# Designing a minibinder against the ribosomal protein bS20

Leu45 is the residue to notice first on this target. It is a greasy side chain on a helix that also carries Arg34, Arg38, Arg41 and Arg49, so a binder must deal with a small nonpolar patch and a crowd of positive charge together. A second stretch of the target adds Lys88, Arg91, Arg95 and Arg99, with Thr92 and Leu96 among them. Glu31 and Glu52 are the acidic exceptions.

The target is the small ribosomal subunit protein bS20 from Chlamydiota, a protein that binds ribosomal RNA, which suits its strongly basic character. The sequence used may be a single domain of it.

Target sequence: MAEDTAPKAAKKKAVVKVKKPSALKRNLQSEKKRLRNRSYRASVLTSIRAFESSLNQKEAPEAIKTKLNTIYSLMDKGVKKGVYKPQKAARTKARLTARTSK

The binder is an 83-residue minibinder. Its helices 2 and 3 supply most of the residues discussed below.

Starting binder sequence: GPSPEELVRRFKARLRSMDSVEEQNRALDEEVQRMEDEIFDIADEAGPAAPPEVRRQLDFALDYLFEMIRLIAELDAERRAAQ

Modelled complex:
Amino acid sequence: MAEDTAPKAAKKKAVVKVKKPSALKRNLQSEKKRLRNRSYRASVLTSIRAFESSLNQKEAPEAIKTKLNTIYSLMDKGVKKGVYKPQKAARTKARLTARTSK
Amino acid sequence: GPSPEELVRRFKARLRSMDSVEEQNRALDEEVQRMEDEIFDIADEAGPAAPPEVRRQLDFALDYLFEMIRLIAELDAERRAAQ
């Protein structure tokens, strides 16, 4: 607790100037991955909302099947991209398929 | 009860009390994943002929999750602007 006052400005100048390039590069890569995964998750959720709306409005079976197929494709690609774990993708597909009633 | 927007505002306030960006990002990821799982649990319980109350709960959860995703984008923009 010795450094509660103004000397911090001089130290700050020296510390701020020296950053390792590899640490900065890792931070930028992590930010890009978060943004990509966020966008992908949003597209999946949009498709799920459209599917649920299609069920609620009792749209034609062909239209519901098309929306379900889109979600299947997105879940499979999401696993390949590392957005979803395989178990999560499998559960999601099974749960949505059960919603179509047999 | 509070709206999805109110819930996200409360969550953002909690993030501001955290010491590091890494801790904040972990909390965001965990909350998004928790809500994704909850959405599917609600849908699973509803079956194909969901009552209106269950449909409203599902829509509420989806709205909350979209607001959380918007929060992530806002925080990323704020951090970029602070560089």

The structures are computed, and so are the outcomes: each effect comes from comparing how well a structure prediction model rated the interfaces, and nothing was measured. Each trial altered the current lead, the best design up to that point.

## 1. Asp76Gln

What Asp76Gln was predicted to do to binding was weaken it, by a clear margin, so the starting design remained the current lead. Residue 76 lies on the binder's helix 3, and the substitution swapped an acid for a neutral side chain of similar character but greater length. Neither version was placed against the target with confidence, so no contacts can be compared. Losing a negative charge could plausibly hurt beside so basic a target, but the models don't show it.

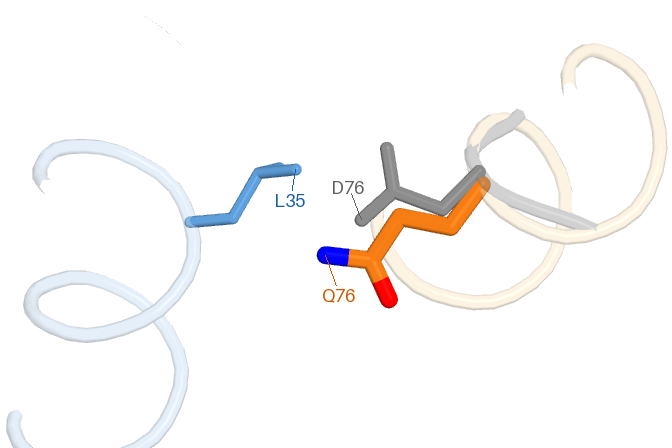
Close-up of Asp76Gln, with the old binder laid onto the new pose: old side chain in gray, new one in orange, and the target's Leu35 in blue. These views use one predicted model apiece and draw its polar contacts as dashes; the description keeps to bonds found in a majority of the models.

## 2. Phe40Leu

In this binder, Phe40Leu was predicted to boost binding by a wide margin, and the leucine version became the current lead. Position 40 is on helix 2. The phenylalanine had no reliably predicted placement. Leu40 did, resting against the target's Arg91, Thr92, Arg95 and Leu96. A compact, nonpolar side chain probably suits this mixed patch, where it can cover Leu96 and the carbon-rich parts of the arginines. Why phenylalanine did less well cannot be read from contacts, since it had none to examine.

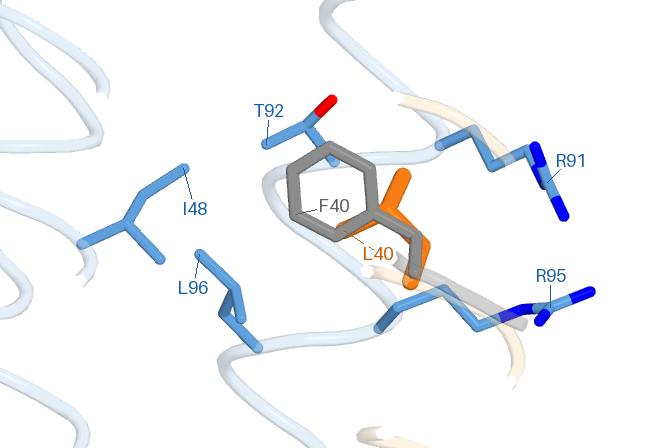
Close-up of Phe40Leu with the target's Ile48, Arg91, Thr92, Arg95 and Leu96.

## 3. Asp63Glu

The way I see it, Asp63Glu was a predicted loss for binding, clear but not drastic, and the current lead was kept. On helix 3, Asp63 formed a salt bridge with the target's Arg49, and Glu63 formed the same one. The differences lay nearby: the binder's Asp59 lost a backbone hydrogen bond to Arg49, and its Ile69 lost contact with Arg41. Glutamate has the same charge but a longer side chain, so the extra length may have upset the surrounding fit.

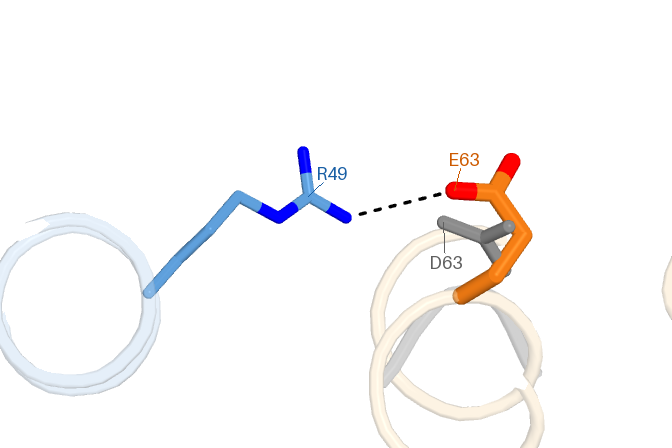
Close-up of Asp63Glu with the target's Arg49.

## 4. Glu36Tyr and Arg55Asp

What Glu36Tyr and Arg55Asp together were predicted to do to binding was weaken it severely, and neither was carried forward. Glu36, on helix 2, had made salt bridges with the target's Arg41 and Lys88 while also lying against Lys88. Arg55, on helix 3, had rested against Asn56. The double variant had no trustworthy placement, so neither new side chain has contacts to report. Tyrosine cannot replace the charge of Glu36, which probably mattered, but the trial does not separate the two substitutions.

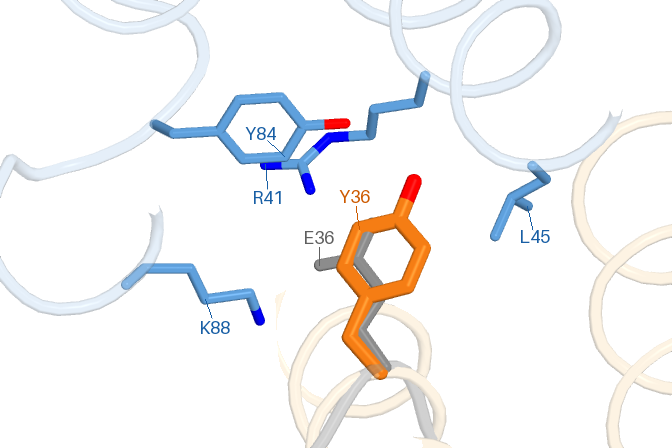
Close-up of Glu36Tyr, with the variant laid onto the earlier design's pose, and the target's Arg41, Leu45, Tyr84 and Lys88.

## 5. Ile69Val

In this binder, Ile69Val was predicted to reduce binding by a wide margin, so isoleucine stayed in the current lead. From helix 3, Ile69 had touched the target's Arg38, Arg41, Ala42 and Leu45; Val69 kept only Ala42. The binder's Phe66 also lost its contact with Leu45, and Asp59 its backbone hydrogen bond to Arg49. A new contact between the binder's Leu28 and the target's Arg38 did not make up for this. Valine is smaller by one carbon, which likely left the patch less well covered.

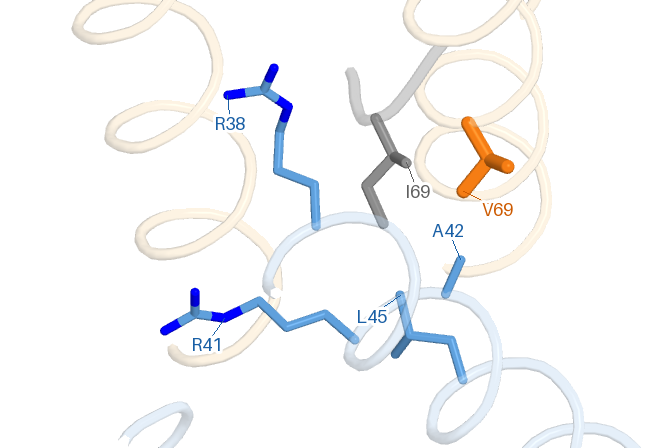
Close-up of Ile69Val with the target's Arg38, Arg41, Ala42 and Leu45.

## 6. Glu36Phe and Ala43Glu

The way I see it, Glu36Phe with Ala43Glu was a heavy predicted loss for binding, and the current lead did not change. Both positions are on helix 2. Glu36 again gave up its salt bridges with the target's Arg41 and Lys88. Ala43 had made only slight contact with Glu52 and Arg99. The variant was not placed with confidence, so its new contacts are unknown. An uncharged ring in place of an acid facing two basic residues is a likely part of the problem, though the added glutamate may share the blame.

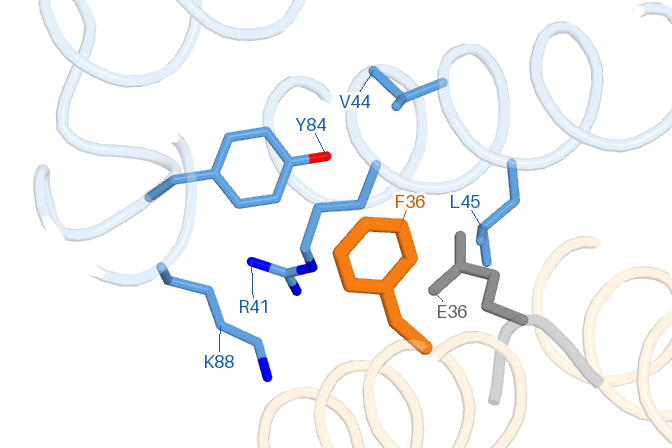
Close-up of Glu36Phe with the target's Arg41, Val44, Leu45, Tyr84 and Lys88.

## 7. Phe66Tyr and Asp76Glu

What Phe66Tyr and Asp76Glu together were predicted to do to binding was weaken it by a wide margin; both were dropped. On helix 3, Phe66 had covered the target's Leu45, Thr46 and Arg49, and Tyr66 kept all but Thr46. Asp76 had paired with Arg34, whereas Glu76 only grazed Glu31 and Leu35. The binder's Asp59 also lost its backbone hydrogen bond to Arg49, while Arg55 gained a hydrogen bond to Asn56. The lost salt bridge is a plausible cause, but the pair cannot be untangled.

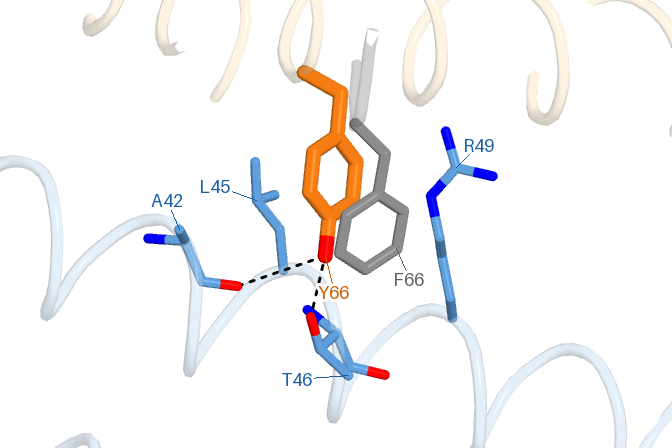
Close-up of Phe66Tyr with the target's Ala42, Leu45, Thr46 and Arg49.

## 8. Leu58Arg

In this binder, Leu58Arg was predicted to reduce binding by a wide margin, and leucine was retained. Leu58, on helix 3, had lain against the target's Glu52. An arginine might have been expected to pair with that acid, yet the variant had no dependable placement and showed no such contact. A long, charged side chain was probably a poor substitute for a compact, nonpolar one here.

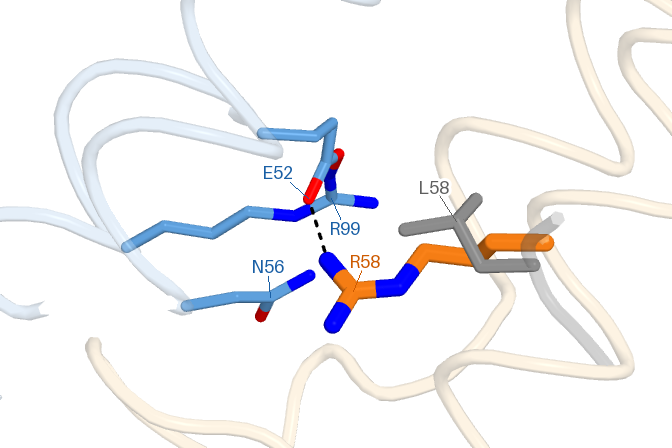
Close-up of Leu58Arg with the target's Glu52, Asn56 and Arg99.

## 9. Leu58Tyr

The way I see it, Leu58Tyr was another large predicted loss for binding, leaving the current lead intact. The starting contact was the same, Leu58 against the target's Glu52, and again the variant could not be placed reliably. Tyrosine carries no charge, so charge alone cannot account for both results at this position. Both replacements are bulkier and more polar than leucine, which may be what the site tolerates poorly.

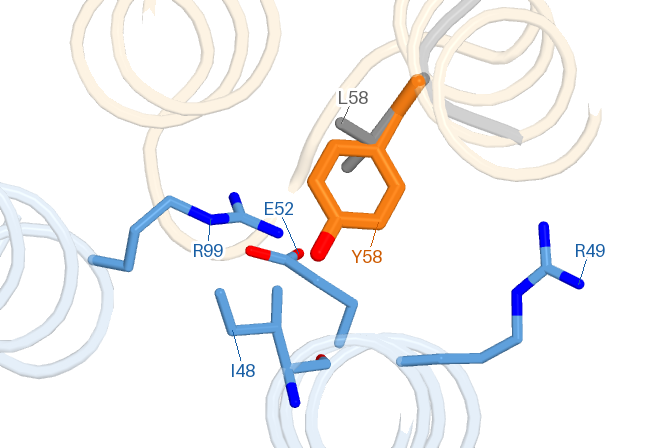
Close-up of Leu58Tyr, with the variant laid onto the earlier design's pose, and the target's Ile48, Arg49, Glu52 and Arg99.

## 10. Asp41Arg

What Asp41Arg was predicted to do to binding was weaken it by a wide margin, so the aspartate was kept. On helix 2, Asp41 had formed salt bridges with the target's Arg91 and Arg95. The variant had no confident placement, and neither salt bridge was seen. The likely reason is simple electrostatics: the substitution replaced an attractive negative charge with a positive one facing two arginines.

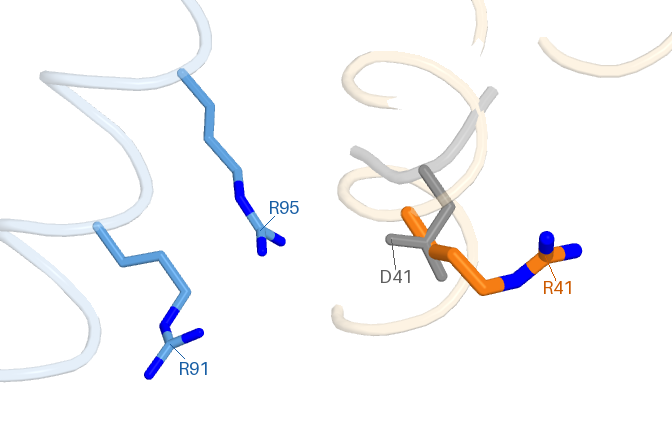
Close-up of Asp41Arg with the target's Arg91 and Arg95.

## 11. Leu40Ala and Asp76Glu

In this binder, Leu40Ala with Asp76Glu was predicted to reduce binding by a wide margin, and the current lead held. Leu40 had covered the target's Arg91, Thr92, Arg95 and Leu96, and Asp76 had paired with Arg34. Neither new residue had a contact that could be trusted. Alanine is probably too small to fill leucine's place on helix 2, but the change at position 76 came along with it, so the loss cannot be assigned to either alone.

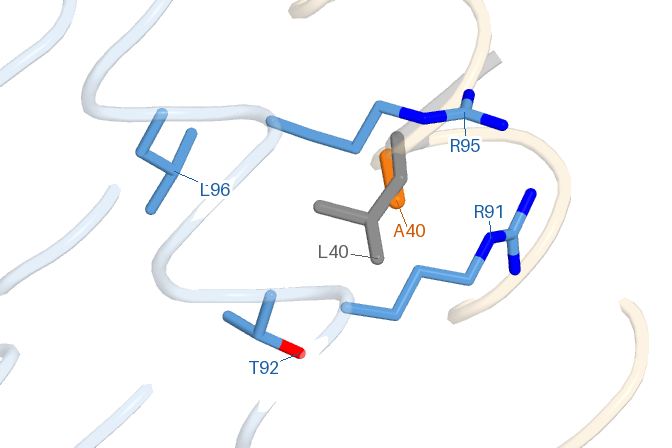
Close-up of Leu40Ala, with the variant laid onto the earlier design's pose, and the target's Arg91, Thr92, Arg95 and Leu96.

## 12. Leu62Phe

The way I see it, Leu62Phe was a clear predicted gain for binding, and it was carried forward in a new current lead. On helix 3, Leu62 had touched only the target's Arg49; Phe62 reached Leu45 and Ile48 as well. Around it, the binder's Asp59 gained a salt bridge with Arg49 and Asp44 gained one with Arg95, while Asp37 lost its salt bridge with Arg91. The larger aromatic side chain probably helped by covering more of the nonpolar surface.

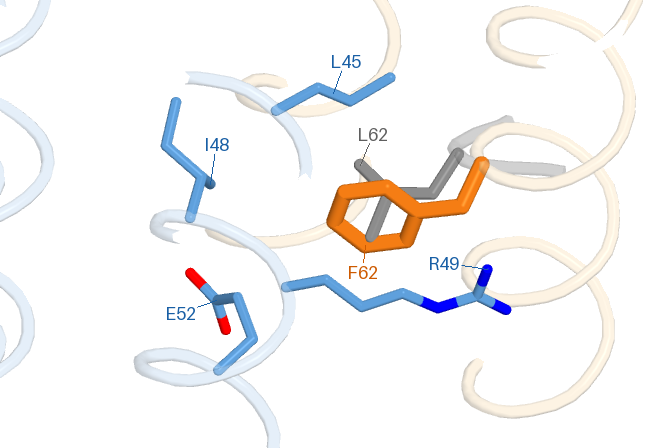
Close-up of Leu62Phe with the target's Leu45, Ile48, Arg49 and Glu52.

## 13. Gln33Asp and Ile69Phe

What Gln33Asp and Ile69Phe together were predicted to do to binding was strengthen it clearly, and both entered the current lead. On helix 2, Gln33 had made only passing contact with the target's Arg41 and Lys88, whereas Asp33 formed a salt bridge with Arg41. On helix 3, Phe69 kept Arg41 and Ala42, gave up Arg38 and gained Leu45. The binder's Asp29 also gained a salt bridge with Arg38. An added acid and a larger nonpolar side chain both fit this surface, but their shares of the gain are unknown.

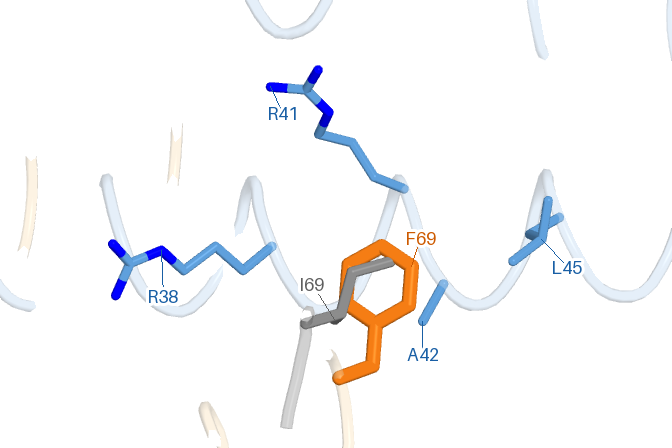
Close-up of Ile69Phe with the target's Arg38, Arg41, Ala42 and Leu45.

## 14. Asp63Asn

In this binder, Asp63Asn was not predicted to alter binding noticeably, and the current lead kept its aspartate. The salt bridge with the target's Arg49 became a hydrogen bond to the same residue. Nearby, a backbone hydrogen bond to Arg99 moved from the binder's Gly47 to its Ala46. Asparagine is close to aspartate in size and still polar, which may be why losing the charge cost so little.

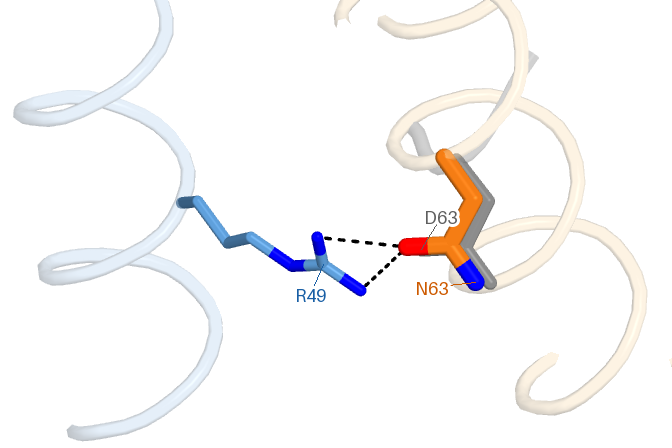
Close-up of Asp63Asn with the target's Arg49.

## 15. Arg55Asn and Gln83Lys

The way I see it, Arg55Asn with Gln83Lys was a predicted non-event for binding, and neither was adopted. On helix 3, Arg55 had both hydrogen-bonded to the target's Asn56 and lain against it; Asn55 kept the hydrogen bond alone. Residue 83, in a loop at the binder's end, had only light contact with Glu31, and the lysine added an equally light one with Leu28. The preserved hydrogen bond may explain part of the small effect.

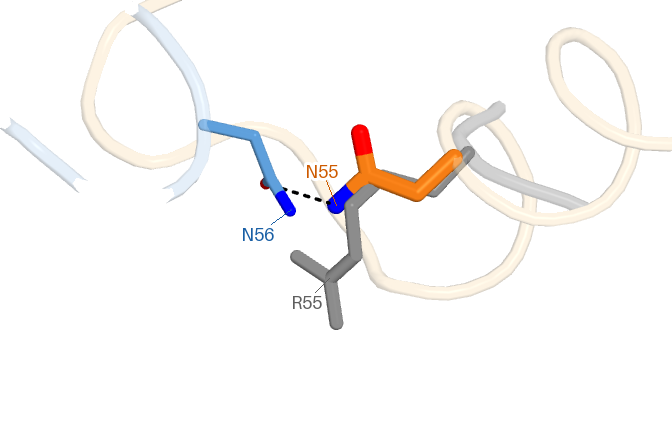
Close-up of Arg55Asn with the target's Asn56.

## 16. Ala46Met and Phe62Ala

What Ala46Met and Phe62Ala together were predicted to do to binding was weaken it clearly, so the current lead stood. On helix 2, Met46 added only a faint contact with the target's Glu52 to the one alanine already had with Arg99. On helix 3, Phe62 had covered Leu45, Ile48, Arg49 and Glu52, and Ala62 kept only Arg49. The shrunken side chain at 62 is the likelier cause, though the pairing leaves room for doubt.

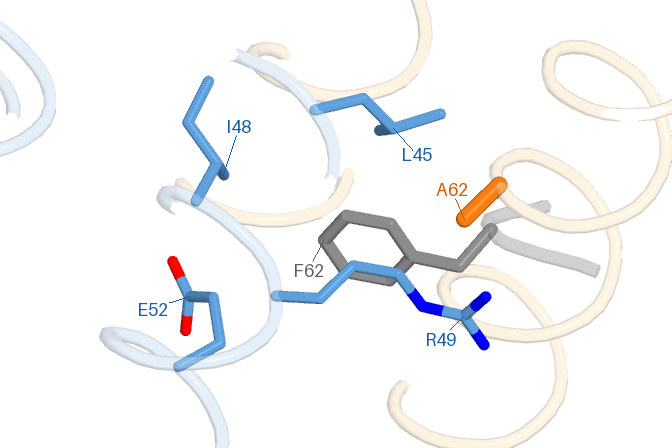
Close-up of Phe62Ala with the target's Leu45, Ile48, Arg49 and Glu52.

## 17. Pro48Tyr and Asp76Tyr

In this binder, Pro48Tyr with Asp76Tyr was not predicted to alter binding appreciably, and the current lead was unchanged. In the loop, Pro48 had little contact with the target's Arg99; Tyr48 lay against Leu55 and Thr100 and made a backbone hydrogen bond to Arg99. On helix 3, Tyr76 kept Leu35 and added Glu31 and Lys32, but gave up aspartate's salt bridge with Arg38. The binder's Leu58 also lost its contact with Glu52. Gains and losses may have cancelled out.

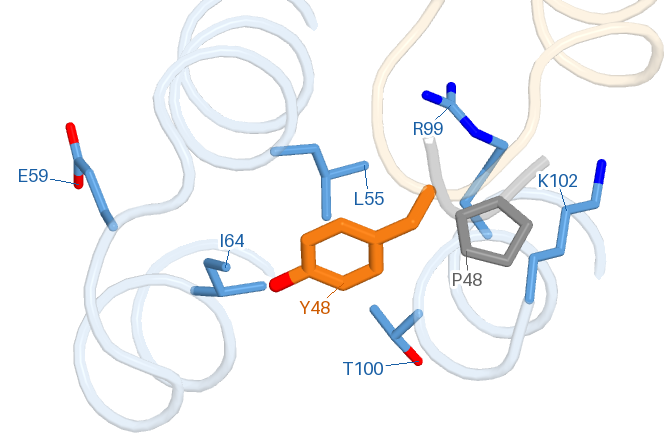
Close-up of Pro48Tyr with the target's Leu55, Glu59, Ile64, Arg99, Thr100 and Lys102.

## 18. Gly47Asp and Phe66Leu

The way I see it, Gly47Asp with Phe66Leu was a predicted non-event for binding, and the current lead was retained. In the loop, Gly47 had made a backbone hydrogen bond to the target's Arg99, which Asp47 reduced to a slight contact. On helix 3, Phe66 had covered Leu45 and Thr46, and Leu66 kept Leu45. Keeping a nonpolar side chain over Leu45 may have limited the cost, though the pair hides any individual effect.

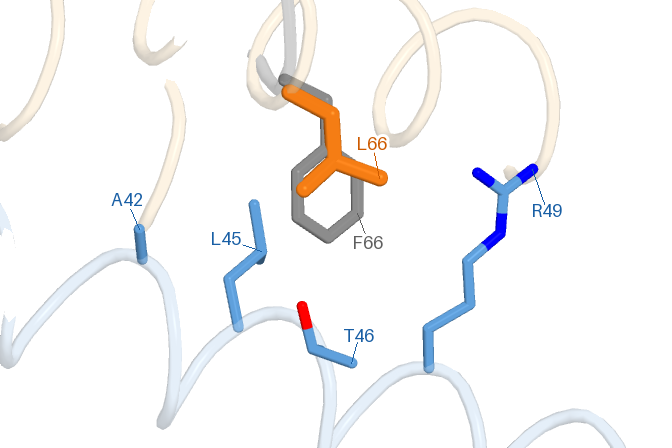
Close-up of Phe66Leu with the target's Ala42, Leu45, Thr46 and Arg49.

## The best design and what this target wants

The best design overall was the lead established in trial 13, which carries Phe40Leu, Leu62Phe, Gln33Asp and Ile69Phe. It was predicted to bind far better than the starting design, and its interface was modelled with confidence.

Final binder sequence: GPSPEELVRRFKARLRSMDSVEEQNRALDEEVDRMEDEILDIADEAGPAAPPEVRRQLDFAFDYLFEMFRLIAELDAERRAAQ

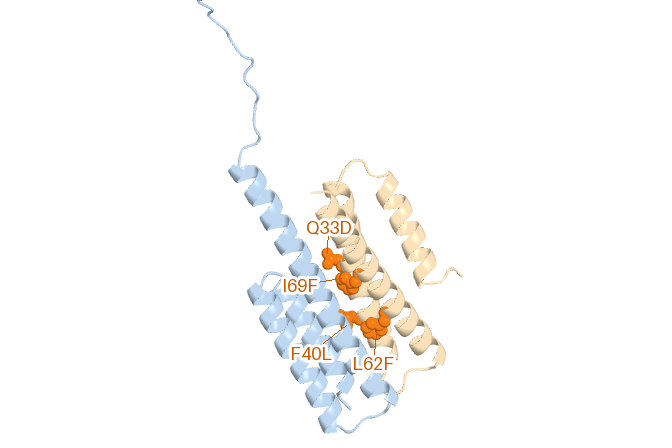
The whole final complex, with the target in pale blue, the binder in pale orange, and the side chains that differ from the start as orange spheres.

The predictions favor a nonpolar core bordered by acids. On helix 3, positions 62, 66 and 69 cover the target's Leu45 and its neighbors. Phenylalanine is favored at 62, where it beat leucine on its own. At 69, valine was too small, and phenylalanine did well alongside Gln33Asp. Position 66 seems to accept phenylalanine or leucine, while the tyrosine result is clouded by its partner. Leucine is favored at 40, against Thr92, Arg95 and Leu96, and at 58, beside Glu52, where arginine and tyrosine both fared badly.

Around that core, acids on helix 2 answer the target's basic residues: Asp29 pairs with Arg38, Asp33 with Arg41, Glu36 with Arg41 and Lys88, Asp37 with Lys88, and Asp41 and Asp44 with Arg95. Asp41 has the clearest support, since reversing its charge was costly. The case for Glu36 is strong but shared with other substitutions. On helix 3, Asp59 and Asp63 both pair with Arg49, yet asparagine served about as well at 63, while the longer glutamate did not. Position 76 remains unsettled, because its results varied with the substitution and its companions.

What the predictions advise against is positive charge facing the arginines, shrinking the side chains that cover Leu45, and assuming that a longer acid can stand in for a shorter one. Whether the final design binds at all remains to be tested.